The target was the ribosome-associated translation inhibitor RaiA.

Target sequence: MDLVLKGRGVRITDQIRRTAEHKLGKLSRLDPKVTRLEVEVTKEPNPRIDGGHRVEVACTTPRRVFRAEAAGEDVATALDQVLKRLERQILSYRGKLRRRRQSHGLESLP

Starting minibinder: QELSEDELDEIRDKVLLRAIDYRDNEGEKALKKLLGVSEDDDDEFYRFLNNYDFIYRFYRKFILFFQ

The predicted pose of the binder on its target:
């Protein structure tokens, strides 16, 4: 799994990198098919908008890309919210594929 | 086993979805506590949840935990 980290208006420090690796590492444990995580951290110019930091993550699997974004008072808080949103999307998609597979499997058997 | 792999996968994923939606990040912590797993040991956590025999034996406890 590749992790790419990009900053817009904020320097990607070692602390930000370690935090992103620690928190987003759960996604590959949840779904081993995750191949790439692209993370963009943006400093909000107006701190009244969602607490001053925005994080956007694109989570790539062979079948699709899951995207989520959130803001928070710091990068760690924003990452927690993005992580929850991506986990929810991945789990919901797995359920959809399972139900579709069950229907097609029954219809395609002799 | 009485349940198919697809049914066991559905149970596991529903439990995980419920844990994510449980208030203020407390759901996953509560589930790890139920399993006897440290809060920061995601490897053991997913090792338990990816084991079909474990899910089969404990699925009712998982479902009742979040009802």
């Amino acid at each position: 799994m590749d992790l790419v980290l990009k900053g817009r208006g904020v320097r990607i420090t070692d602390q930000i990198r370690r935090t992103a690796e620690h928190k987003l590492g759960k996604l590959s444990r949840l779904d081993p098919k995750v191949t790439r995580l692209e993370v963009e951290v943006t400093k909000e110019p107006n701190p009244r908008i969602d607490g001053g930091h925005r994080v956007e993550v694109a989570c790539t699997t062979p079948r699709r890309v899951f995207r989520a974004e959130a803001a928070g008072e710091d990068v760690a808080t924003a990452l927690d919210q993005v992580l929850k949103r991506l986990e929810r999307q991945i789990l919901s998609y797995r359920g959809k594929l399972r139900r579709r597979r069950q229907s097609h499997g029954l219809e395609s058997l002799p | 086993q009485e349940l198919s792999e697809d049914e066991l996968d559905e149970i596991r994923d529903k439990v995980l979805l419920r844990a994510i939606d449980y208030r203020d990040n407390e759901g996953e912590k509560a589930l790890k506590k139920l399993l006897g797993v440290s809060e920061d040991d995601d490897d053991e956590f997913y090792r338990f949840l990816n084991n079909y025999d474990f899910i089969y034996r404990f699925y009712r406890k998982f479902i009742l935990f979040f009802q």

Every structure and binding outcome described here came from computation, and none from experiment.

## Mutant 1: V15→A and E28→R

After V15→A and E28→R, the predicted affinity was higher, and this mutant became the baseline. Position 15, in the binder's first helix, made no lasting contact either way. In the second helix, E28 had formed a salt bridge with target K26, whereas R28 paired with target E87. Binder D42 switched from target R29 to K26, Y46 also settled against K26, and N50 gained a hydrogen bond to the R29 backbone. This rearrangement may have helped, but neither mutation was tested alone.

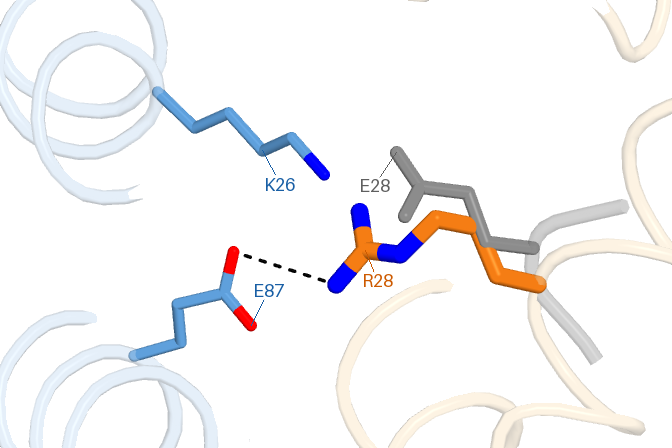
E28→R with target K26 and E87, showing the old side chain in gray, the new one in orange and the target residues in blue. Only one of the repeated predictions is pictured each time, with dashes for its possible hydrogen bonds; some don't hold up in repeat predictions, and the text doesn't count them.

## Mutant 2: R23→P

When the binder took on R23→P, the result was a predicted improvement in binding, and the mutation joined the baseline. R23, in a loop, had no stable partner. P23 only grazed target K84, but the backbone of neighboring D24 now hydrogen-bonded to that lysine. Proline restricts backbone rotation and may have held the loop in a suitable shape.

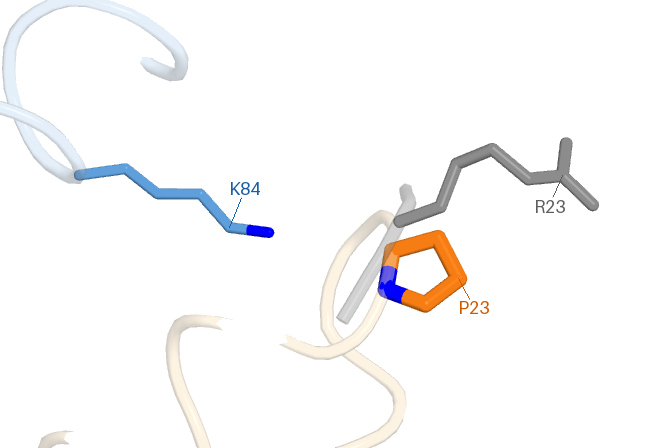
R23→P with target K84.

## Mutant 3: D43→A and Y46→Q

D43→A and Y46→Q, placed in the baseline, shifted predicted binding very unfavorably and were discarded. In the third helix, D43 had paired with target R29, while Y46 lay against R29 and L30. The mutant could not be placed reliably on the target. Losing the charge, the aromatic ring or both could have been responsible.

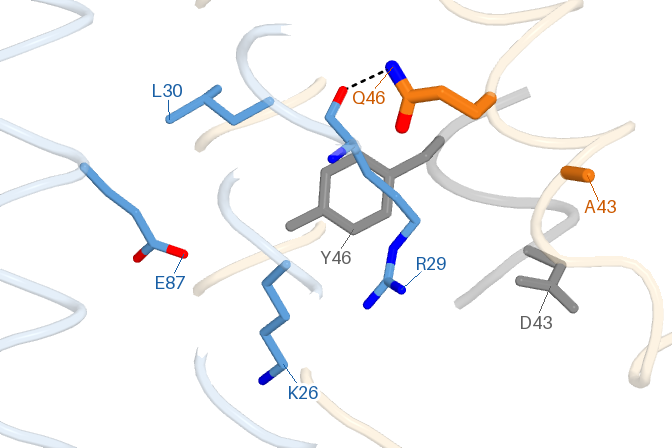
D43→A and Y46→Q with target K26, R29, L30 and E87.

## Mutant 4: D9→Y and Y46→R

With D9→Y and Y46→R, the complex was expected to form far less readily, so the baseline stood. D9, in the first helix, had rested against target R98, and no dependable binding mode remained. R46 would bring a positive charge near target R29, although the bulky, uncharged Y9 could equally have contributed.

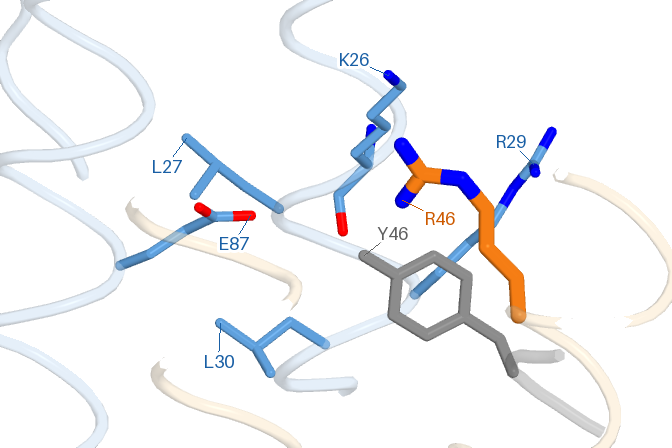
Y46→R, overlaid on the earlier design's pose, with target K26, L27, R29, L30 and E87.

## Mutant 5: D9→E and D42→E

After D9→E and D42→E, the computed affinity was lower, and neither was kept. The longer E9 formed salt bridges with target R94, R98 and R101, and E42 preserved the pairing with K26. However, binder L16 moved from target L91 to L30, binder R12 reached the backbone of R29 and L30, and the D24 bond to K84 disappeared. The new ion pairs apparently came with a less favorable seating of the binder.

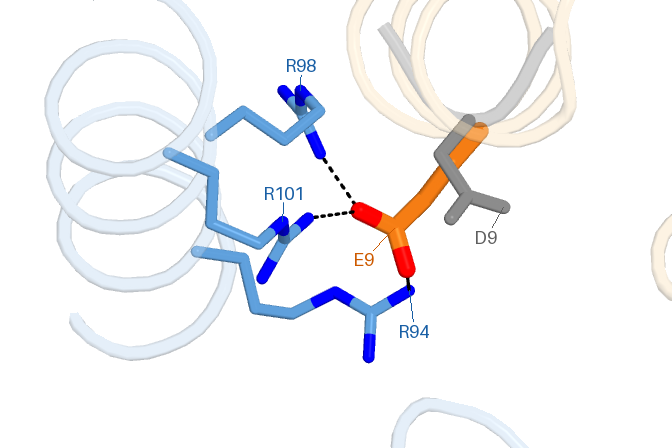
D9→E with target R94, R98 and R101.

## Mutant 6: D13→G

Giving the binder D13→G resulted in a large predicted loss of binding, and the mutant was set aside. D13, in the first helix, had touched target L91 and formed salt bridges with R94 and R98. Glycine offers neither packing nor charge and tends to destabilize helices, and the position of the binder became uncertain.

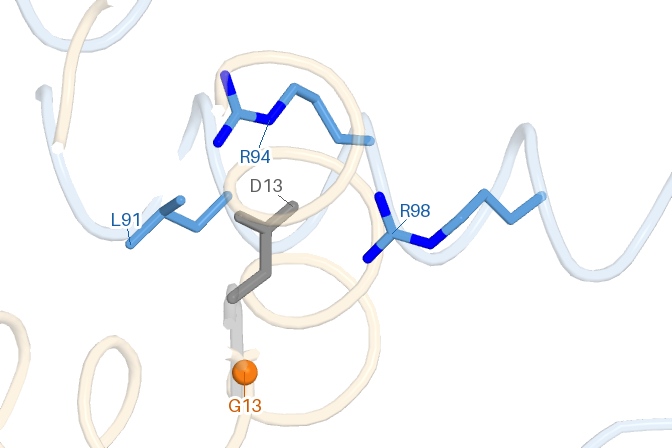
D13→G, overlaid on the earlier design's pose, with target L91, R94 and R98.

## Mutant 7: R12→E and D21→E

R12→E and D21→E, introduced together, moved modelled binding sharply for the worse and were dropped. In the first helix, R12 had sat near the like charges of target R94 and R98, and D21 had paired with R88. One mutation should have relieved repulsion and the other conserved charge, yet no reliable complex emerged. The contacts did not explain this.

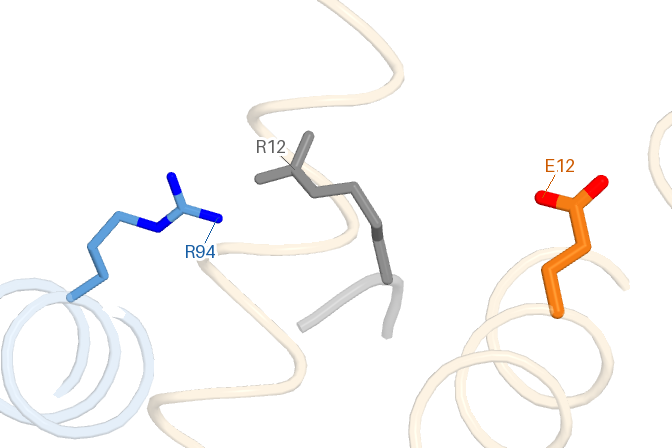
R12→E, overlaid on the earlier design's pose, with target R94.

## Mutant 8: K14→E and R28→H

Once the binder underwent K14→E and R28→H, its complex was predicted to form much less readily, and the baseline was retained. K14, in the first helix, had no regular partner, but R28 had paired with target E87. The shorter, mostly neutral histidine would be a poor substitute there. With no trustworthy structure, the effects of the two mutations could not be separated.

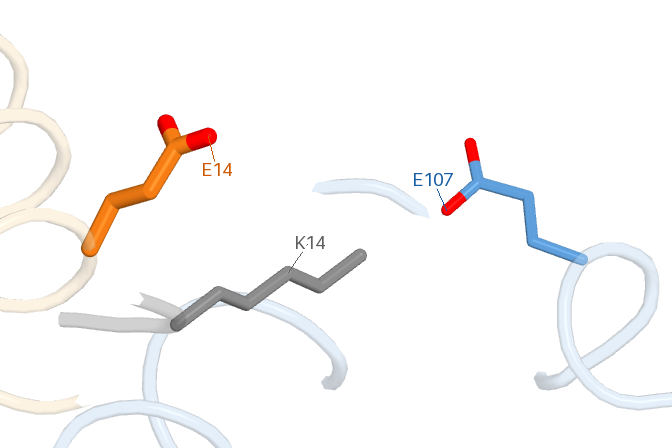
K14→E with target E107.

## Mutant 9: D9→E

After D9→E alone, the predicted affinity was lower, and D9 stayed. E9 again reached target R94, R98 and R101, binder R12 bonded to the target L30 backbone, and the D24 bond to K84 was again lost. D42→E was therefore not needed for a decline like that of mutant 5. Additional salt bridges evidently need not pay when contacts elsewhere give way.

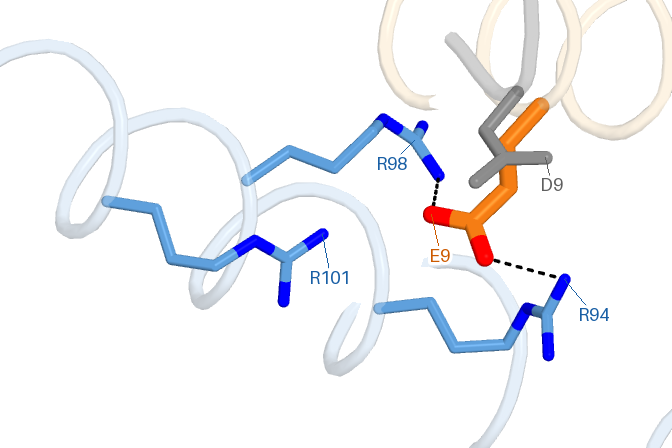
D9→E with target R94, R98 and R101.

## Mutant 10: D13→Q

The result of D13→Q was a severe loss of computed binding, and it was rejected. Glutamine suits a helix and can form hydrogen bonds, yet the mutant found no convincing position on the target. Together with the glycine result, this pointed to the missing charge opposite target R94 and R98.

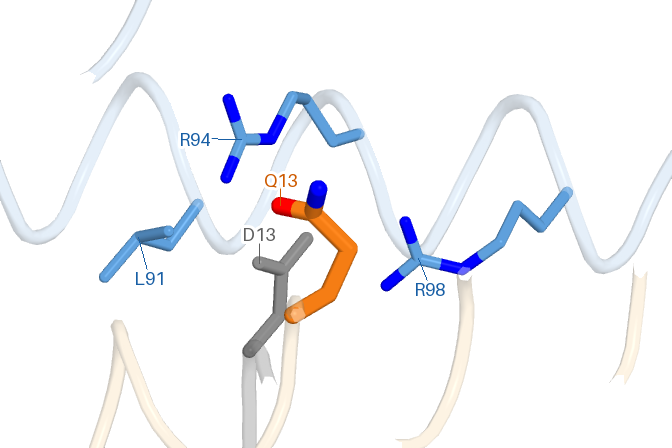
D13→Q, overlaid on the earlier design's pose, with target L91, R94 and R98.

## Mutant 11: D9→E and L16→F

D9→E and L16→F, placed in the baseline, shifted predicted binding strongly downward and were not adopted. L16, in the first helix, had lain against target L91, and F16 also reached L30 and E87. E9 paired with target R98 and binder Y46 hydrogen-bonded to E87, but the D24 bond to K84 was absent. Since D9→E alone had cost less, the larger ring probably added to the loss, perhaps by crowding the interface.

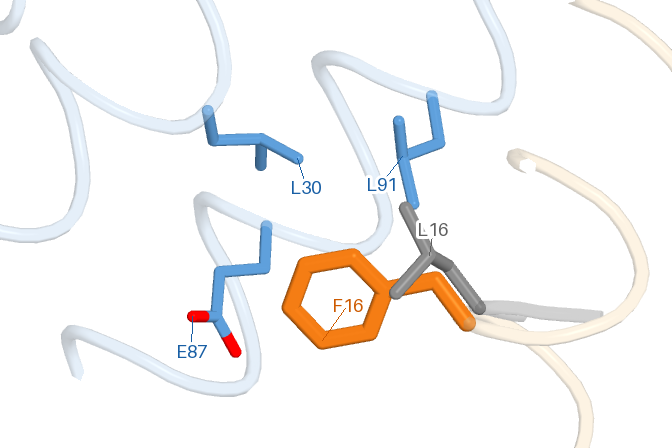
L16→F with target L30, E87 and L91.

## Mutant 12: D9→H

With D9→H, the complex was expected to form less readily, leaving the baseline unchanged. H9 only brushed target R98, although binder E10 gained a salt bridge with R99. Given that glutamate had also fallen short, both the small size and the charge of aspartate seemed to suit this site.

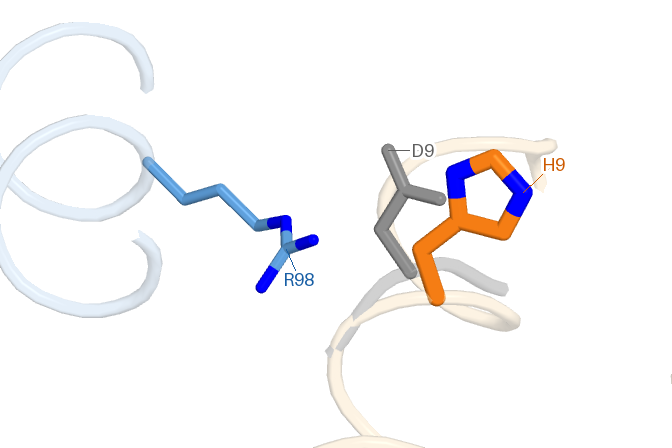
D9→H with target R98.

## Mutant 13: I20→R

After I20→R, the modelled affinity was far lower, and the mutation was abandoned. I20, in the first helix, had nestled against target E87 and R88, and the mutant had no well-defined binding mode. Long charged side chains offer hydrocarbon surface for nonpolar packing. Arginine probably disturbed that packing while bringing a like charge close to R88.

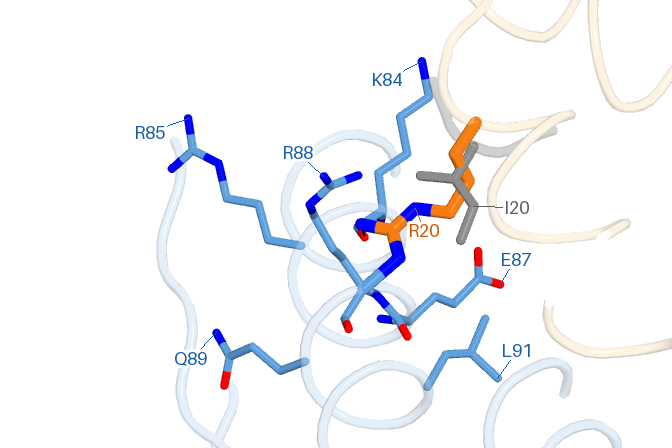
I20→R with target K84, R85, E87, R88, Q89 and L91.

## Mutant 14: E10→K

When the binder took on E10→K, a loss of binding was predicted, so E10 remained. In the first helix, E10 had only skimmed target R98, whereas K10 lay against it, and binder R12 was no longer near that arginine. Adding positive charge beside an arginine-rich stretch plausibly outweighed the closer contact.

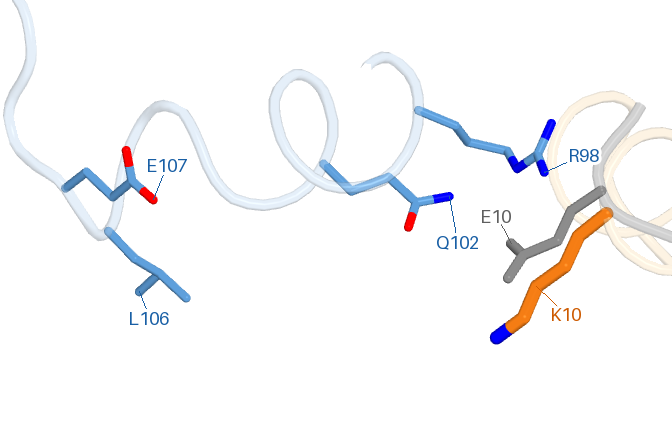
E10→K with target R98, Q102, L106 and E107.

## Mutant 15: K14→M

K14→M shifted the baseline's computed binding unfavorably and was not carried forward. Neither lysine nor methionine made lasting contact with the target, so the interface offered no explanation.

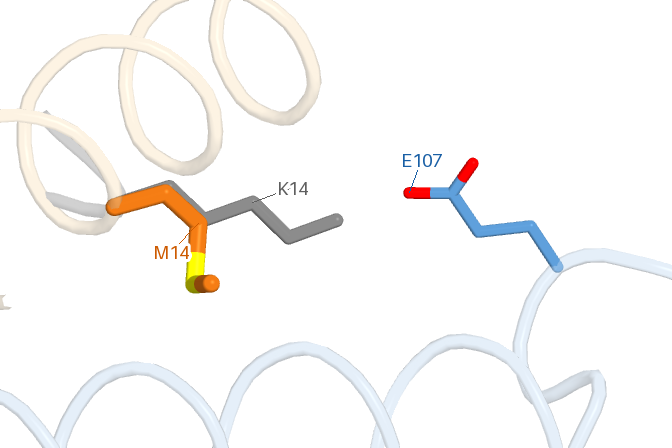
K14→M with target E107.

## Mutant 16: I20→L

Once the binder underwent I20→L, its complex was predicted to form more readily, and this mutant became the baseline. L20 kept the packing against target E87 and R88, extended it to K84, and accepted backbone hydrogen bonds from K84 and R88. Leucine is as nonpolar as isoleucine but branches farther from the backbone, which may have allowed a closer fit.

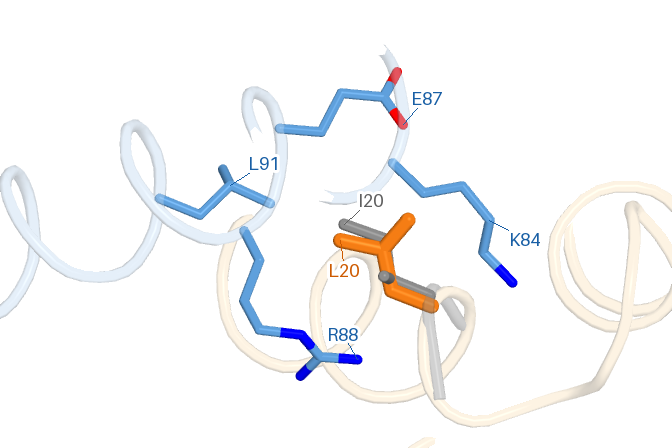
I20→L with target K84, E87, R88 and L91.

## Mutant 17: L20→E

After L20→E, the predicted affinity was much lower, and leucine was retained. Glutamate might have paired with target K84 or R88, but it would also face E87, and no credible complex was obtained. With both charges disfavored, position 20 appeared to need nonpolar packing.

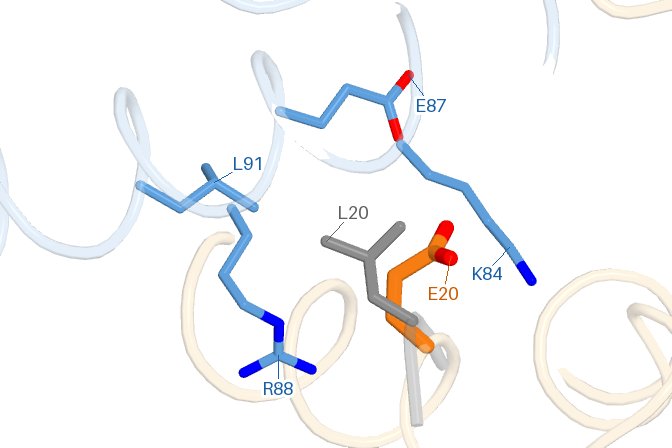
L20→E with target K84, E87, R88 and L91.

## Mutant 18: D13→S

Giving the binder D13→S produced a large loss of modelled binding, and it was discarded. The small, polar serine could not replace the salt bridges to target R94 and R98, and the binder's placement was again unresolved. All the replacements tried here had removed the carboxylate, making that the likeliest cause.

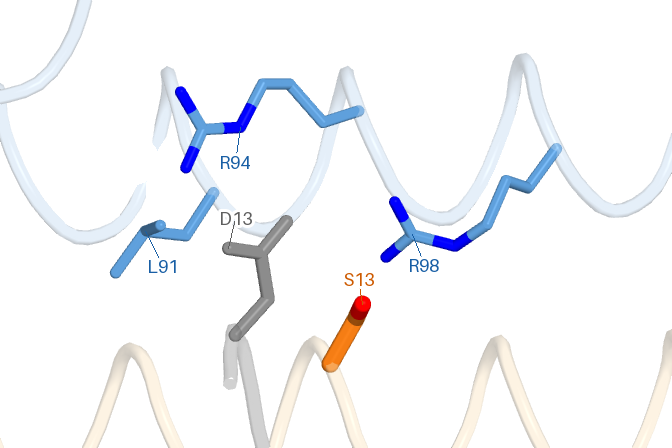
D13→S, overlaid on the earlier design's pose, with target L91, R94 and R98.

## Mutant 19: D43→E

D43→E, placed in the baseline, left predicted binding about where it was, and D43 was kept. E43 preserved the salt bridge with target R29, suggesting that this site tolerated either length of acidic side chain.

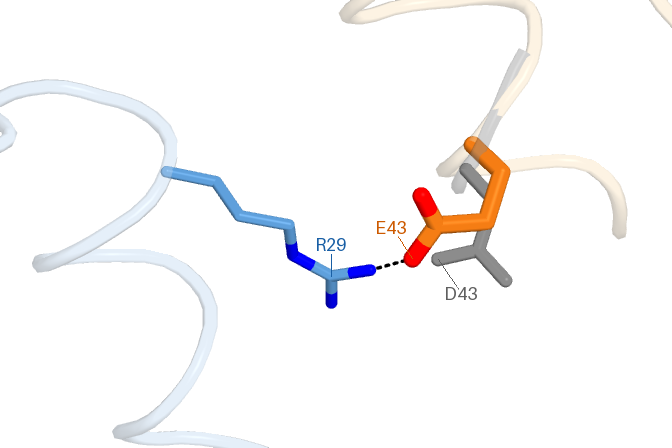
D43→E with target R29.

## What the predictions favored

The best design was mutant 16, carrying V15→A, L20 in place of I20, R23→P and E28→R. Its interface was modelled with confidence, and its predicted binding was far better than that of the starting design.

Final sequence: QELSEDELDEIRDKALLRALDYPDNEGRKALKKLLGVSEDDDDEFYRFLNNYDFIYRFYRKFILFFQ

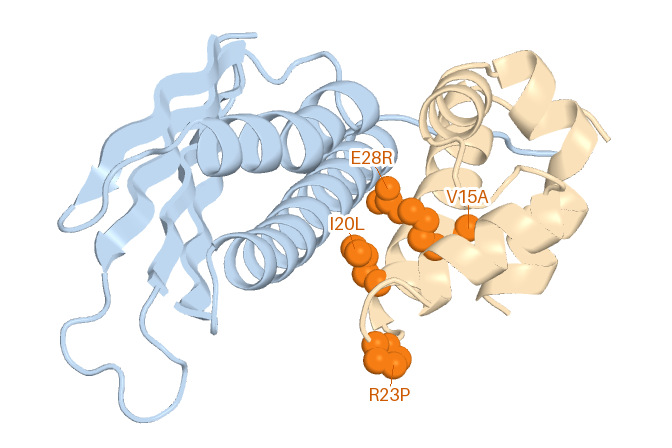
The whole final complex, with the target in pale blue, the binder in pale orange and the side chains that differed from the start as orange spheres.

The predictions favored a binder that met RaiA's basic helical surface with well-placed acids. The clearest case was D13, opposite target R94 and R98, with support from a short D9 and an acidic E10 beside R98. Binder D6, D21, D42 and D43 paired with target R101, R88, K26 and R29, respectively. Of these four, only position 43 was varied alone, and it accepted either acid.

Nonpolar packing came from binder L16 and L17 against target L91, and from L20 against K84, E87 and R88. Proline was preferred to arginine at position 23, where the loop backbone bonded to target K84. Evidence for R28 opposite target E87, and for an aromatic Y46 against R29 and L30, came only from paired mutations.

The changes to avoid were neutralizing D13, charging position 20, enlarging D9, reversing the charge of E10, replacing K14 with methionine and, probably, enlarging L16. Extra contacts alone did not ensure better predicted binding, especially when the loop's bond from D24 to target K84 was lost.